Designing a minibinder for sarcosine oxidase subunit gamma

The target is sarcosine oxidase subunit gamma from an unclassified Mesorhizobium, possibly just one domain of it.

Target sequence: MTDLSHGRTAIRIAGPKAEWVLAKFFAIDFALPAFPIGSGRSTTHHDVFAQIQRTGADQFDIYVFRSFARSFWKALCHASEEVGYEVQ

Starting binder: PEEVVRRDGDLIIRLIREGNSVIIIIDAPKRTRESRKRAVKIADKYTDKIFDKLPENVNIELDLRFDPERNRLVLEVILESEEIARELFEVLIQ

All structures and changes in binding described here come from prediction, not experiment.

Is predicted binding up, down or flat after the binder mutations D44S and D52K? Down. Both sites lie on the binder's first helix. D44 rests against target K74 and hydrogen-bonds to target H78, whereas serine only grazes K74. D52 forms a salt bridge with target R70, which lysine cannot replace. Removing acids beside basic residues probably explains the loss, and the starting binder remains the template, the best design so far.

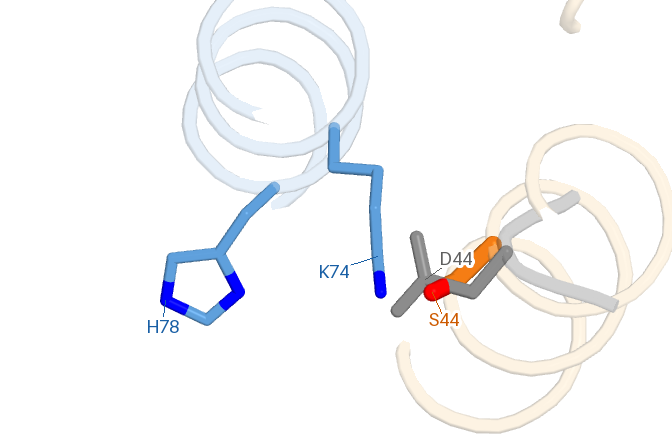
D44S beside target K74 and H78, with the old side chain gray, the new one orange and target residues blue. Dashes in these pictures mark polar contacts in a single prediction; the text follows the consensus of the predictions, so the two can differ.

Should the I60Q and F66L variant be considered a downgrade from the template? No, it is predicted to be a lateral move. In a binder loop, glutamine loosens I60's contacts with target T9 and R66. On the binder's fourth strand, leucine covers less ground than F66 but still meets target I13 and S80 and keeps the backbone hydrogen bond to A14. A smaller hydrophobic group seems adequate here, though neither mutation is kept.

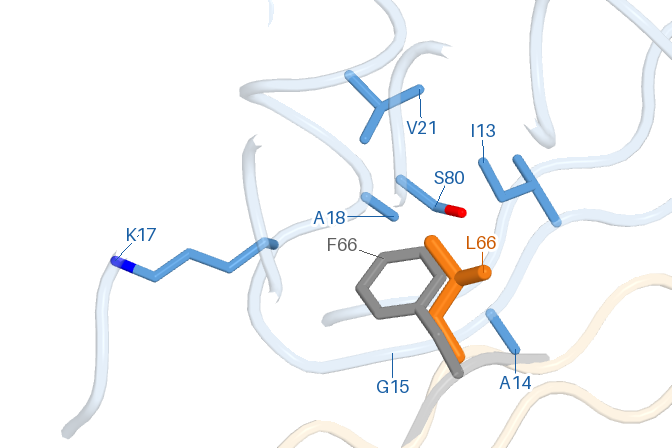
F66L with target I13, A14, V21 and S80.

Do L62F and F66H damage binding? They do; modelled binding suffers. Phenylalanine at 62, also on the fourth strand, preserves backbone pairing with target A10 and R12 but loses I11. Histidine at 66 gives up the A14 hydrogen bond and most of the packing, and binder P68 leaves target P16. The more polar ring may suit this largely nonpolar patch poorly.

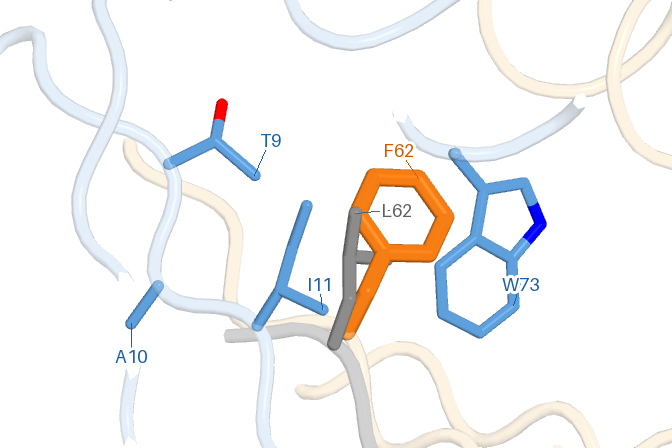
L62F with target T9, A10, I11 and W73.

Are R36M and L64Y likely to hurt the interaction? No, it is expected to stay about the same. On the first helix, methionine keeps R36's contact with target E81 and trades Y85 for G84. On the fourth strand, tyrosine retains L64's backbone pairing with target R12 and A14. It loses W73 but hydrogen-bonds to S80 and the L76 backbone. These exchanges may cancel out, and the template stands.

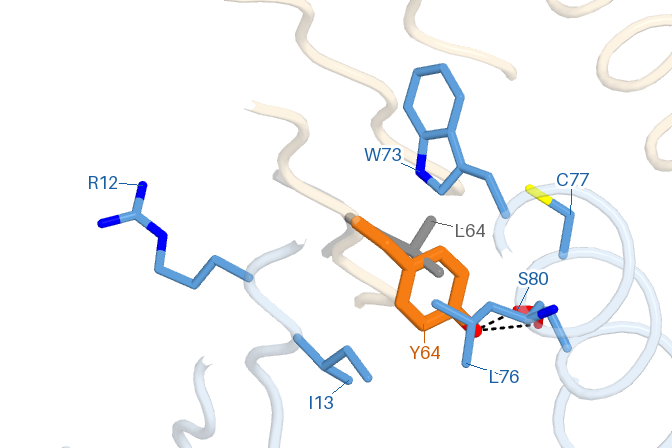
L64Y with target W73, L76, C77 and S80.

Do D44E and E56A leave predicted binding increased, decreased or unchanged? Decreased. Glutamate keeps the charge at 44 yet loses the hydrogen bond to target H78, suggesting that side-chain length matters too. In the binder loop, alanine at 56 loses backbone hydrogen bonds to target G7 and R66. Either change could be responsible.

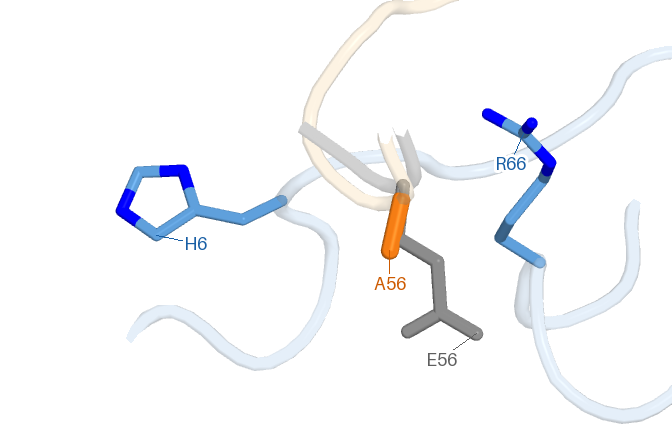
E56A with target H6 and R66.

Up, down or flat: where does modelled binding go with D48P and L75M? Down. D48, on the first helix, forms salt bridges with target R70 and K74. Proline forms neither and tends to distort helices, and binder T47 also slips off K74. Methionine at 75, on the fifth strand, still meets target W73 as leucine does, so proline is the likelier cause.

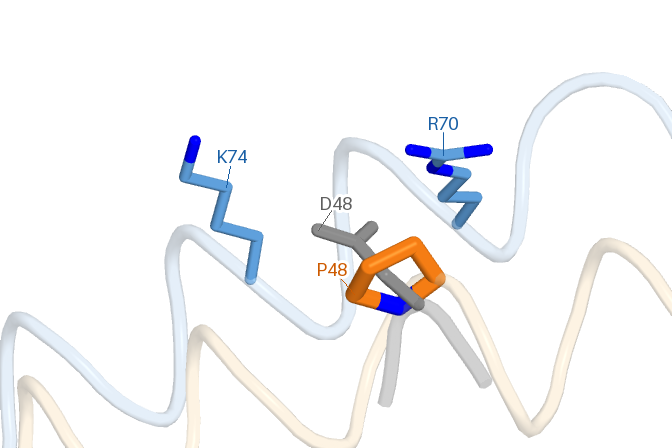
D48P with target R70 and K74.

Would R36K with V40W be a step down from the template? Yes, a predicted downgrade. Lysine at 36 makes no lasting contact in this model. V40, on the first helix, sits against target H78 and E81, while tryptophan lies across C77, S80 and E81. Binder D44 loses its hold on H78, so the bulky ring may be disturbing the fit of the helix.

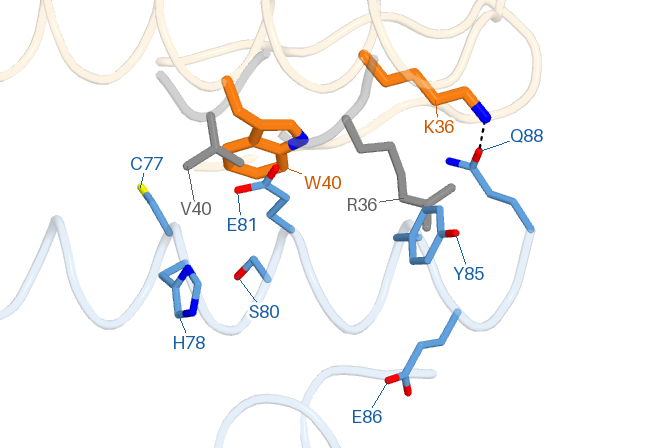
V40W and R36K with target C77, H78, S80, E81 and Y85.

Is binding harmed by I26M and D44N? It is; predicted binding suffers badly. The complex cannot be modelled reliably, so there are no new contacts to read. Asparagine removes the charge beside target K74 and H78. I26, on the third strand, has no regular target contact, so its replacement might act through the binder's fold.

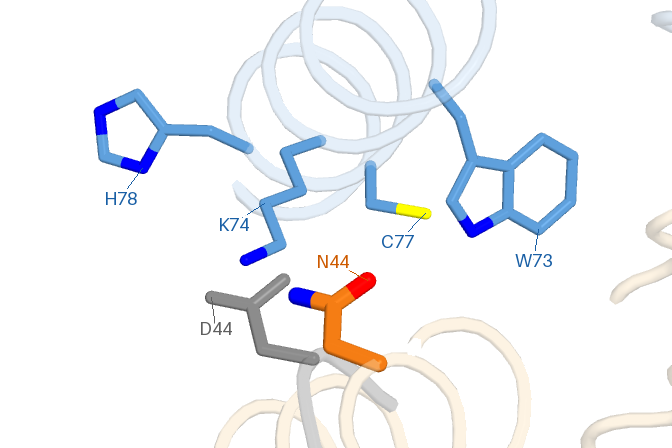
D44N with target W73, K74, C77 and H78.

Might F51Q and L54Y hurt the interaction? Yes, the predicted loss is large. Again no trustworthy binding arrangement emerges. In the template, F51 on the first helix lies against target R66, A69, R70 and W73, and the loop backbone at L54 hydrogen-bonds to R66. Replacing a broad aromatic face with a polar amide is a plausible cause, but the tyrosine may contribute.

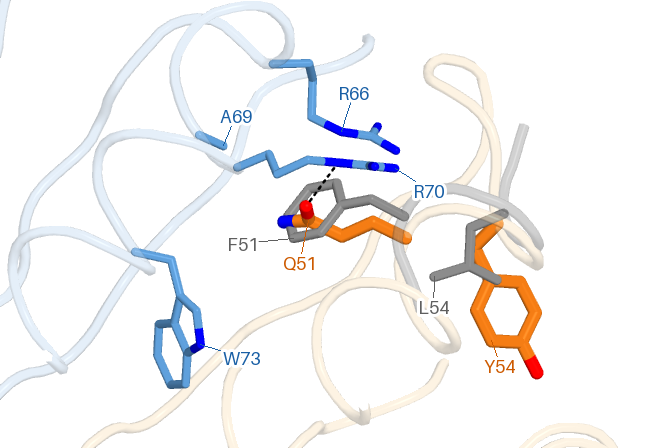
F51Q and L54Y with target R66, A69, R70 and W73.

How would you classify predicted binding after L64E and R72I: increased, decreased or unchanged? Decreased. Glutamate at 64 hydrogen-bonds to target S80 but loses W73, L76 and the backbone pairing with R12 and A14. A charge is probably unwelcome among these hydrophobic residues. Binder position 72, on the fifth strand, has no stable target contact before or after.

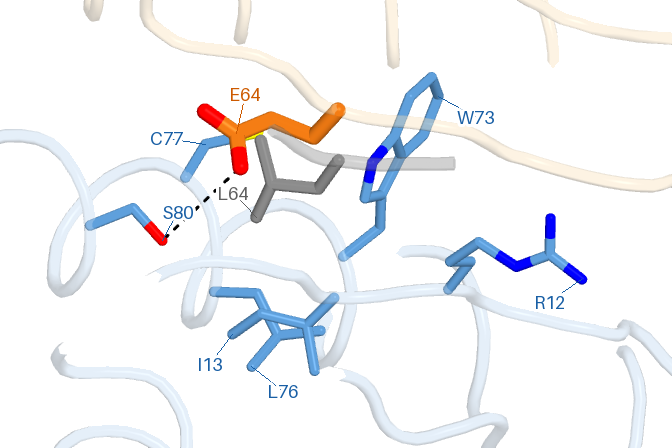
L64E with target R12, W73, L76, C77 and S80.

Is computed binding up, down or flat with R36M and E56H? Flat. Methionine keeps target E81 and Y85 and adds G84. Histidine loses the backbone bond to target G7 but holds the one to R66. Neither original charge appears essential, and the template is unchanged.

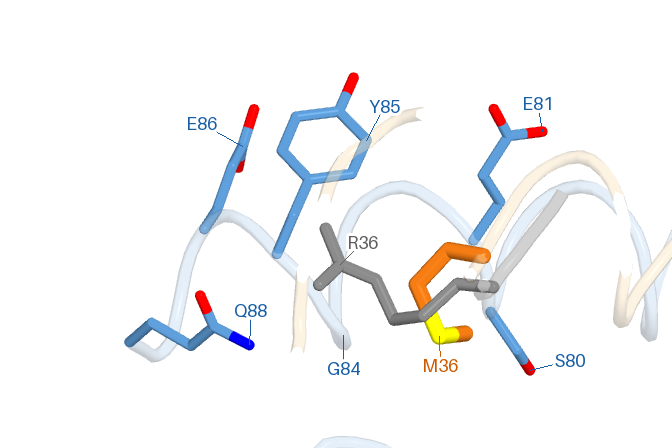
R36M with target E81, G84 and Y85.

Does the L64Q and F66E variant count as a downgrade? Yes, the prediction makes it one. Glutamine at 64 preserves the strand pairing and hydrogen-bonds to target S80, but loses L76. Glutamate at 66 loses the A14 backbone bond and only skims the surface that phenylalanine covers. Together with the earlier rounds, this suggests that both sites prefer substantial nonpolar surface.

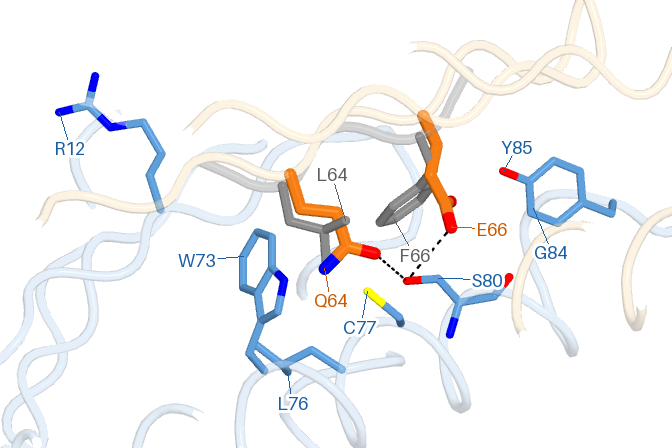
L64Q and F66E with target W73, L76, C77, S80 and G84.

Do R36K and V58A damage binding? They don't; predicted binding improves. This time lysine keeps arginine's contacts with target E81 and Y85, and alanine keeps the loop's backbone bond to target R66. Elsewhere, binder L75 gains target C77 while binder I60 loses R66. These small shifts do not explain the gain. Both mutations are carried into a new template.

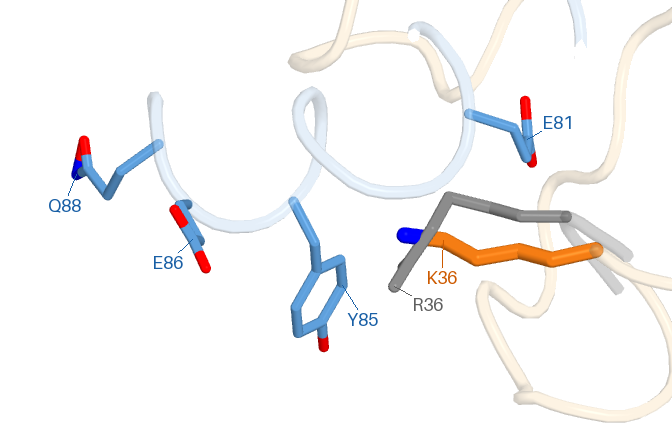
R36K with target E81 and Y85.

Are R31L and F66Y likely to hurt? Yes, predicted binding falls sharply. Leucine loses the faint contact between binder loop residue R31 and target Y85. Tyrosine at 66 retains only target S80, giving up the stretch from I13 to P16, including the A14 backbone bond. There may be no comfortable place for its added hydroxyl.

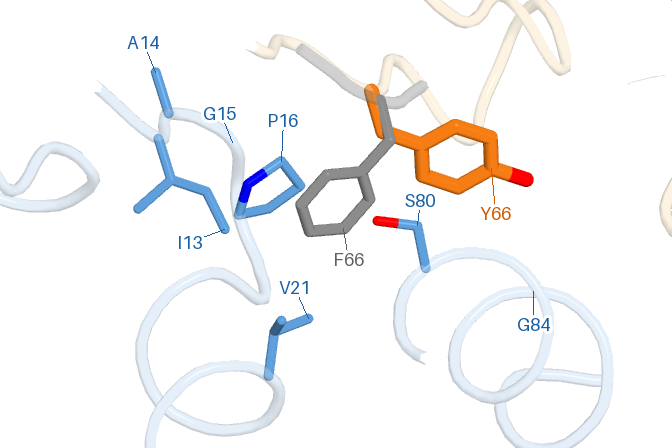
F66Y with target I13, A14, G15, P16 and S80.

Is modelled binding increased, decreased or unchanged by D44W and V77R? Greatly decreased. Tryptophan still touches target K74 and H78, but it lacks the charge and hydrogen-bonds to the K74 backbone instead of H78. Arginine on the fifth strand loses V77's contact with target W73, and binder F66 loses target I13. The new bulk and charge may shift the whole interface.

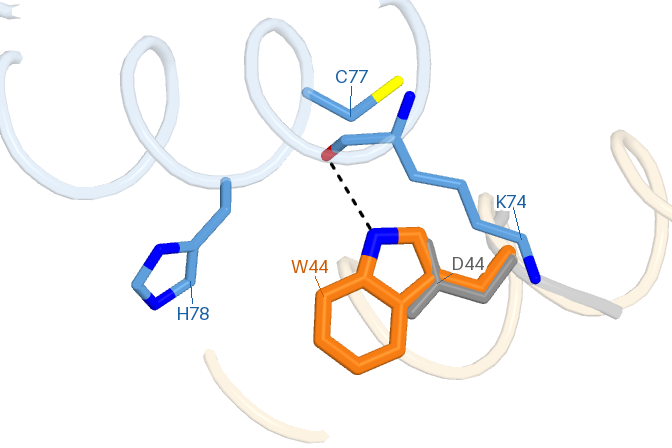
D44W with target K74, C77 and H78.

Up, down or flat: what is predicted for T47I and D63V? Up. Isoleucine on the first helix meets target W73 and K74 as threonine does, but with more nonpolar surface. Valine, a good strand former, keeps D63's contact with target R12 and adds a backbone hydrogen bond to W73. Binder I50 now reaches W73, while L64 and V77 leave it. Better packing around this tryptophan may explain the gain, though neither mutation can be credited alone. Both join the template.

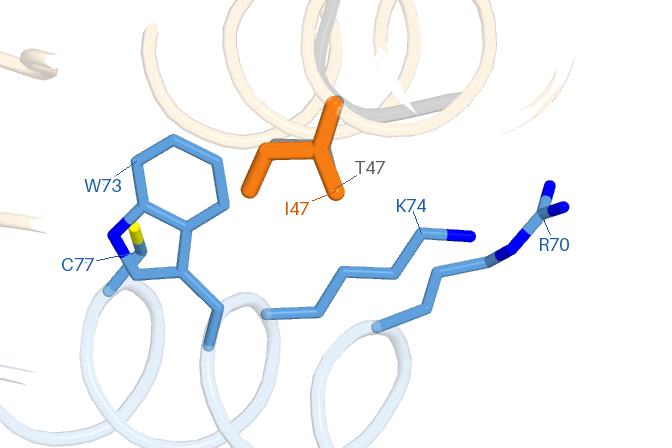
T47I with target R70, W73, K74 and C77.

Should F51I with F66Y be considered a downgrade? Yes, a large predicted one. Isoleucine at 51 keeps only target R70, losing R66, A69 and W73. Tyrosine holds the A14 backbone bond this time but again loses target I13, G15 and P16. Both phenylalanines seem to supply a shape that these replacements cannot match.

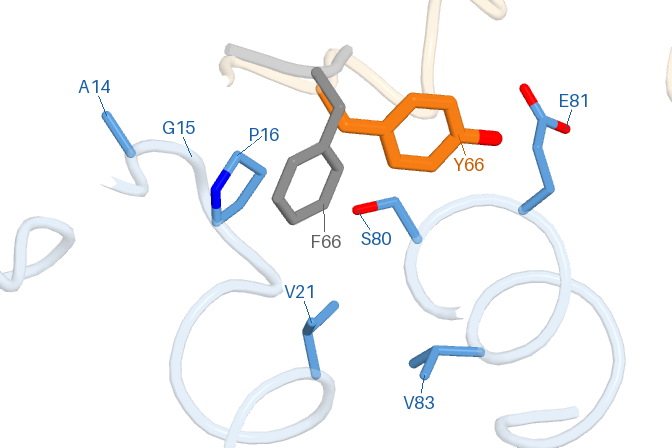
F66Y with target A14, G15, P16, S80 and E81.

Do E56D and A58T weaken binding? They don't; predicted binding is stable. Both loop positions hydrogen-bond to target R66 through the backbone, before and after, which probably explains the tolerance. The template stays as it is.

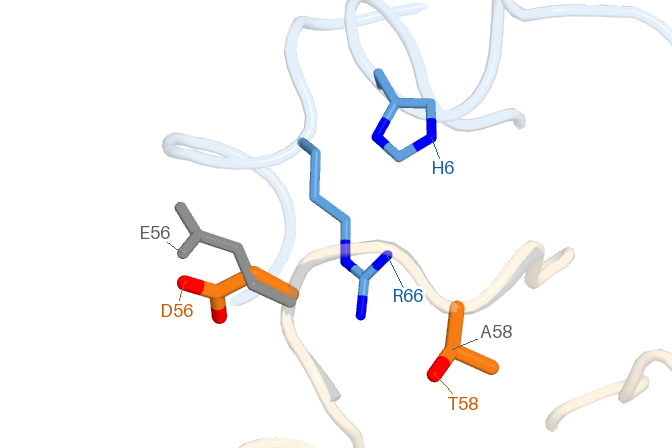
E56D and A58T with target H6 and R66.

Could K36R and A58L hurt the interaction? No, it is expected to stay about the same. Arginine touches target E81 as well as Y85, where the current lysine meets only Y85, and leucine keeps the backbone bond to target R66. Both positions appear permissive, and neither mutation is adopted.

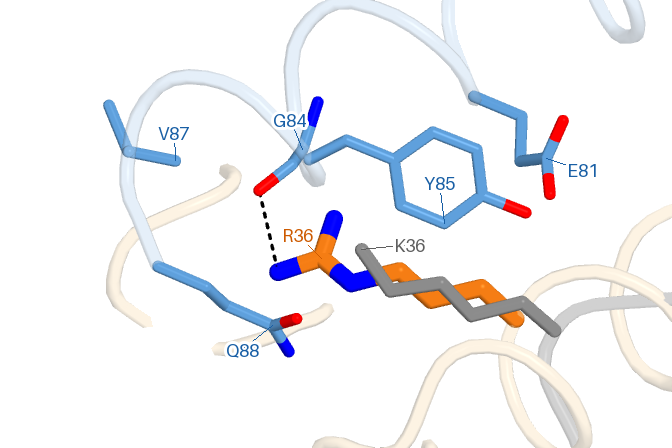
K36R with target E81, G84 and Y85.

The best design carries R36K, T47I, V58A and D63V. It has a confidently modelled interface and is predicted to bind far better than the starting binder.

Final binder: PEEVVRRDGDLIIRLIREGNSVIIIIDAPKRTRESKKRAVKIADKYIDKIFDKLPENANIELVLRFDPERNRLVLEVILESEEIARELFEVLIQ

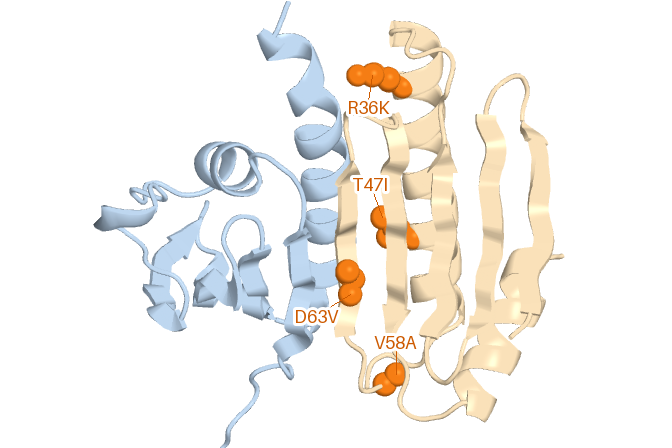
The final complex, with the target pale blue, the binder pale orange and side chains that differ from the start as orange spheres.

What does this target want from a binder? Because the mutations came in pairs, lessons about single positions are inferences. The predictions favor a binder strand, residues 62 to 66, that pairs with the backbone of target A10, R12 and A14. It does best with leucine at 62, valine at 63, leucine or tyrosine at 64, and phenylalanine or leucine at 66.

Along the binder helix, they favor a compact valine at 40, hydrophobic I47, I50 and F51 around target W73, and aspartates at 44, 48 and 52 facing target H78, K74 and R70. Position 36 accepts lysine, arginine or methionine, and loop positions 56 and 58 tolerate several side chains provided their backbone still reaches target R66.

The predictions argue against replacing D44 or F51, putting tryptophan at 40, proline at 48, lysine at 52 or arginine at 77, placing glutamate or glutamine at 64, and using histidine, glutamate or even tyrosine at 66.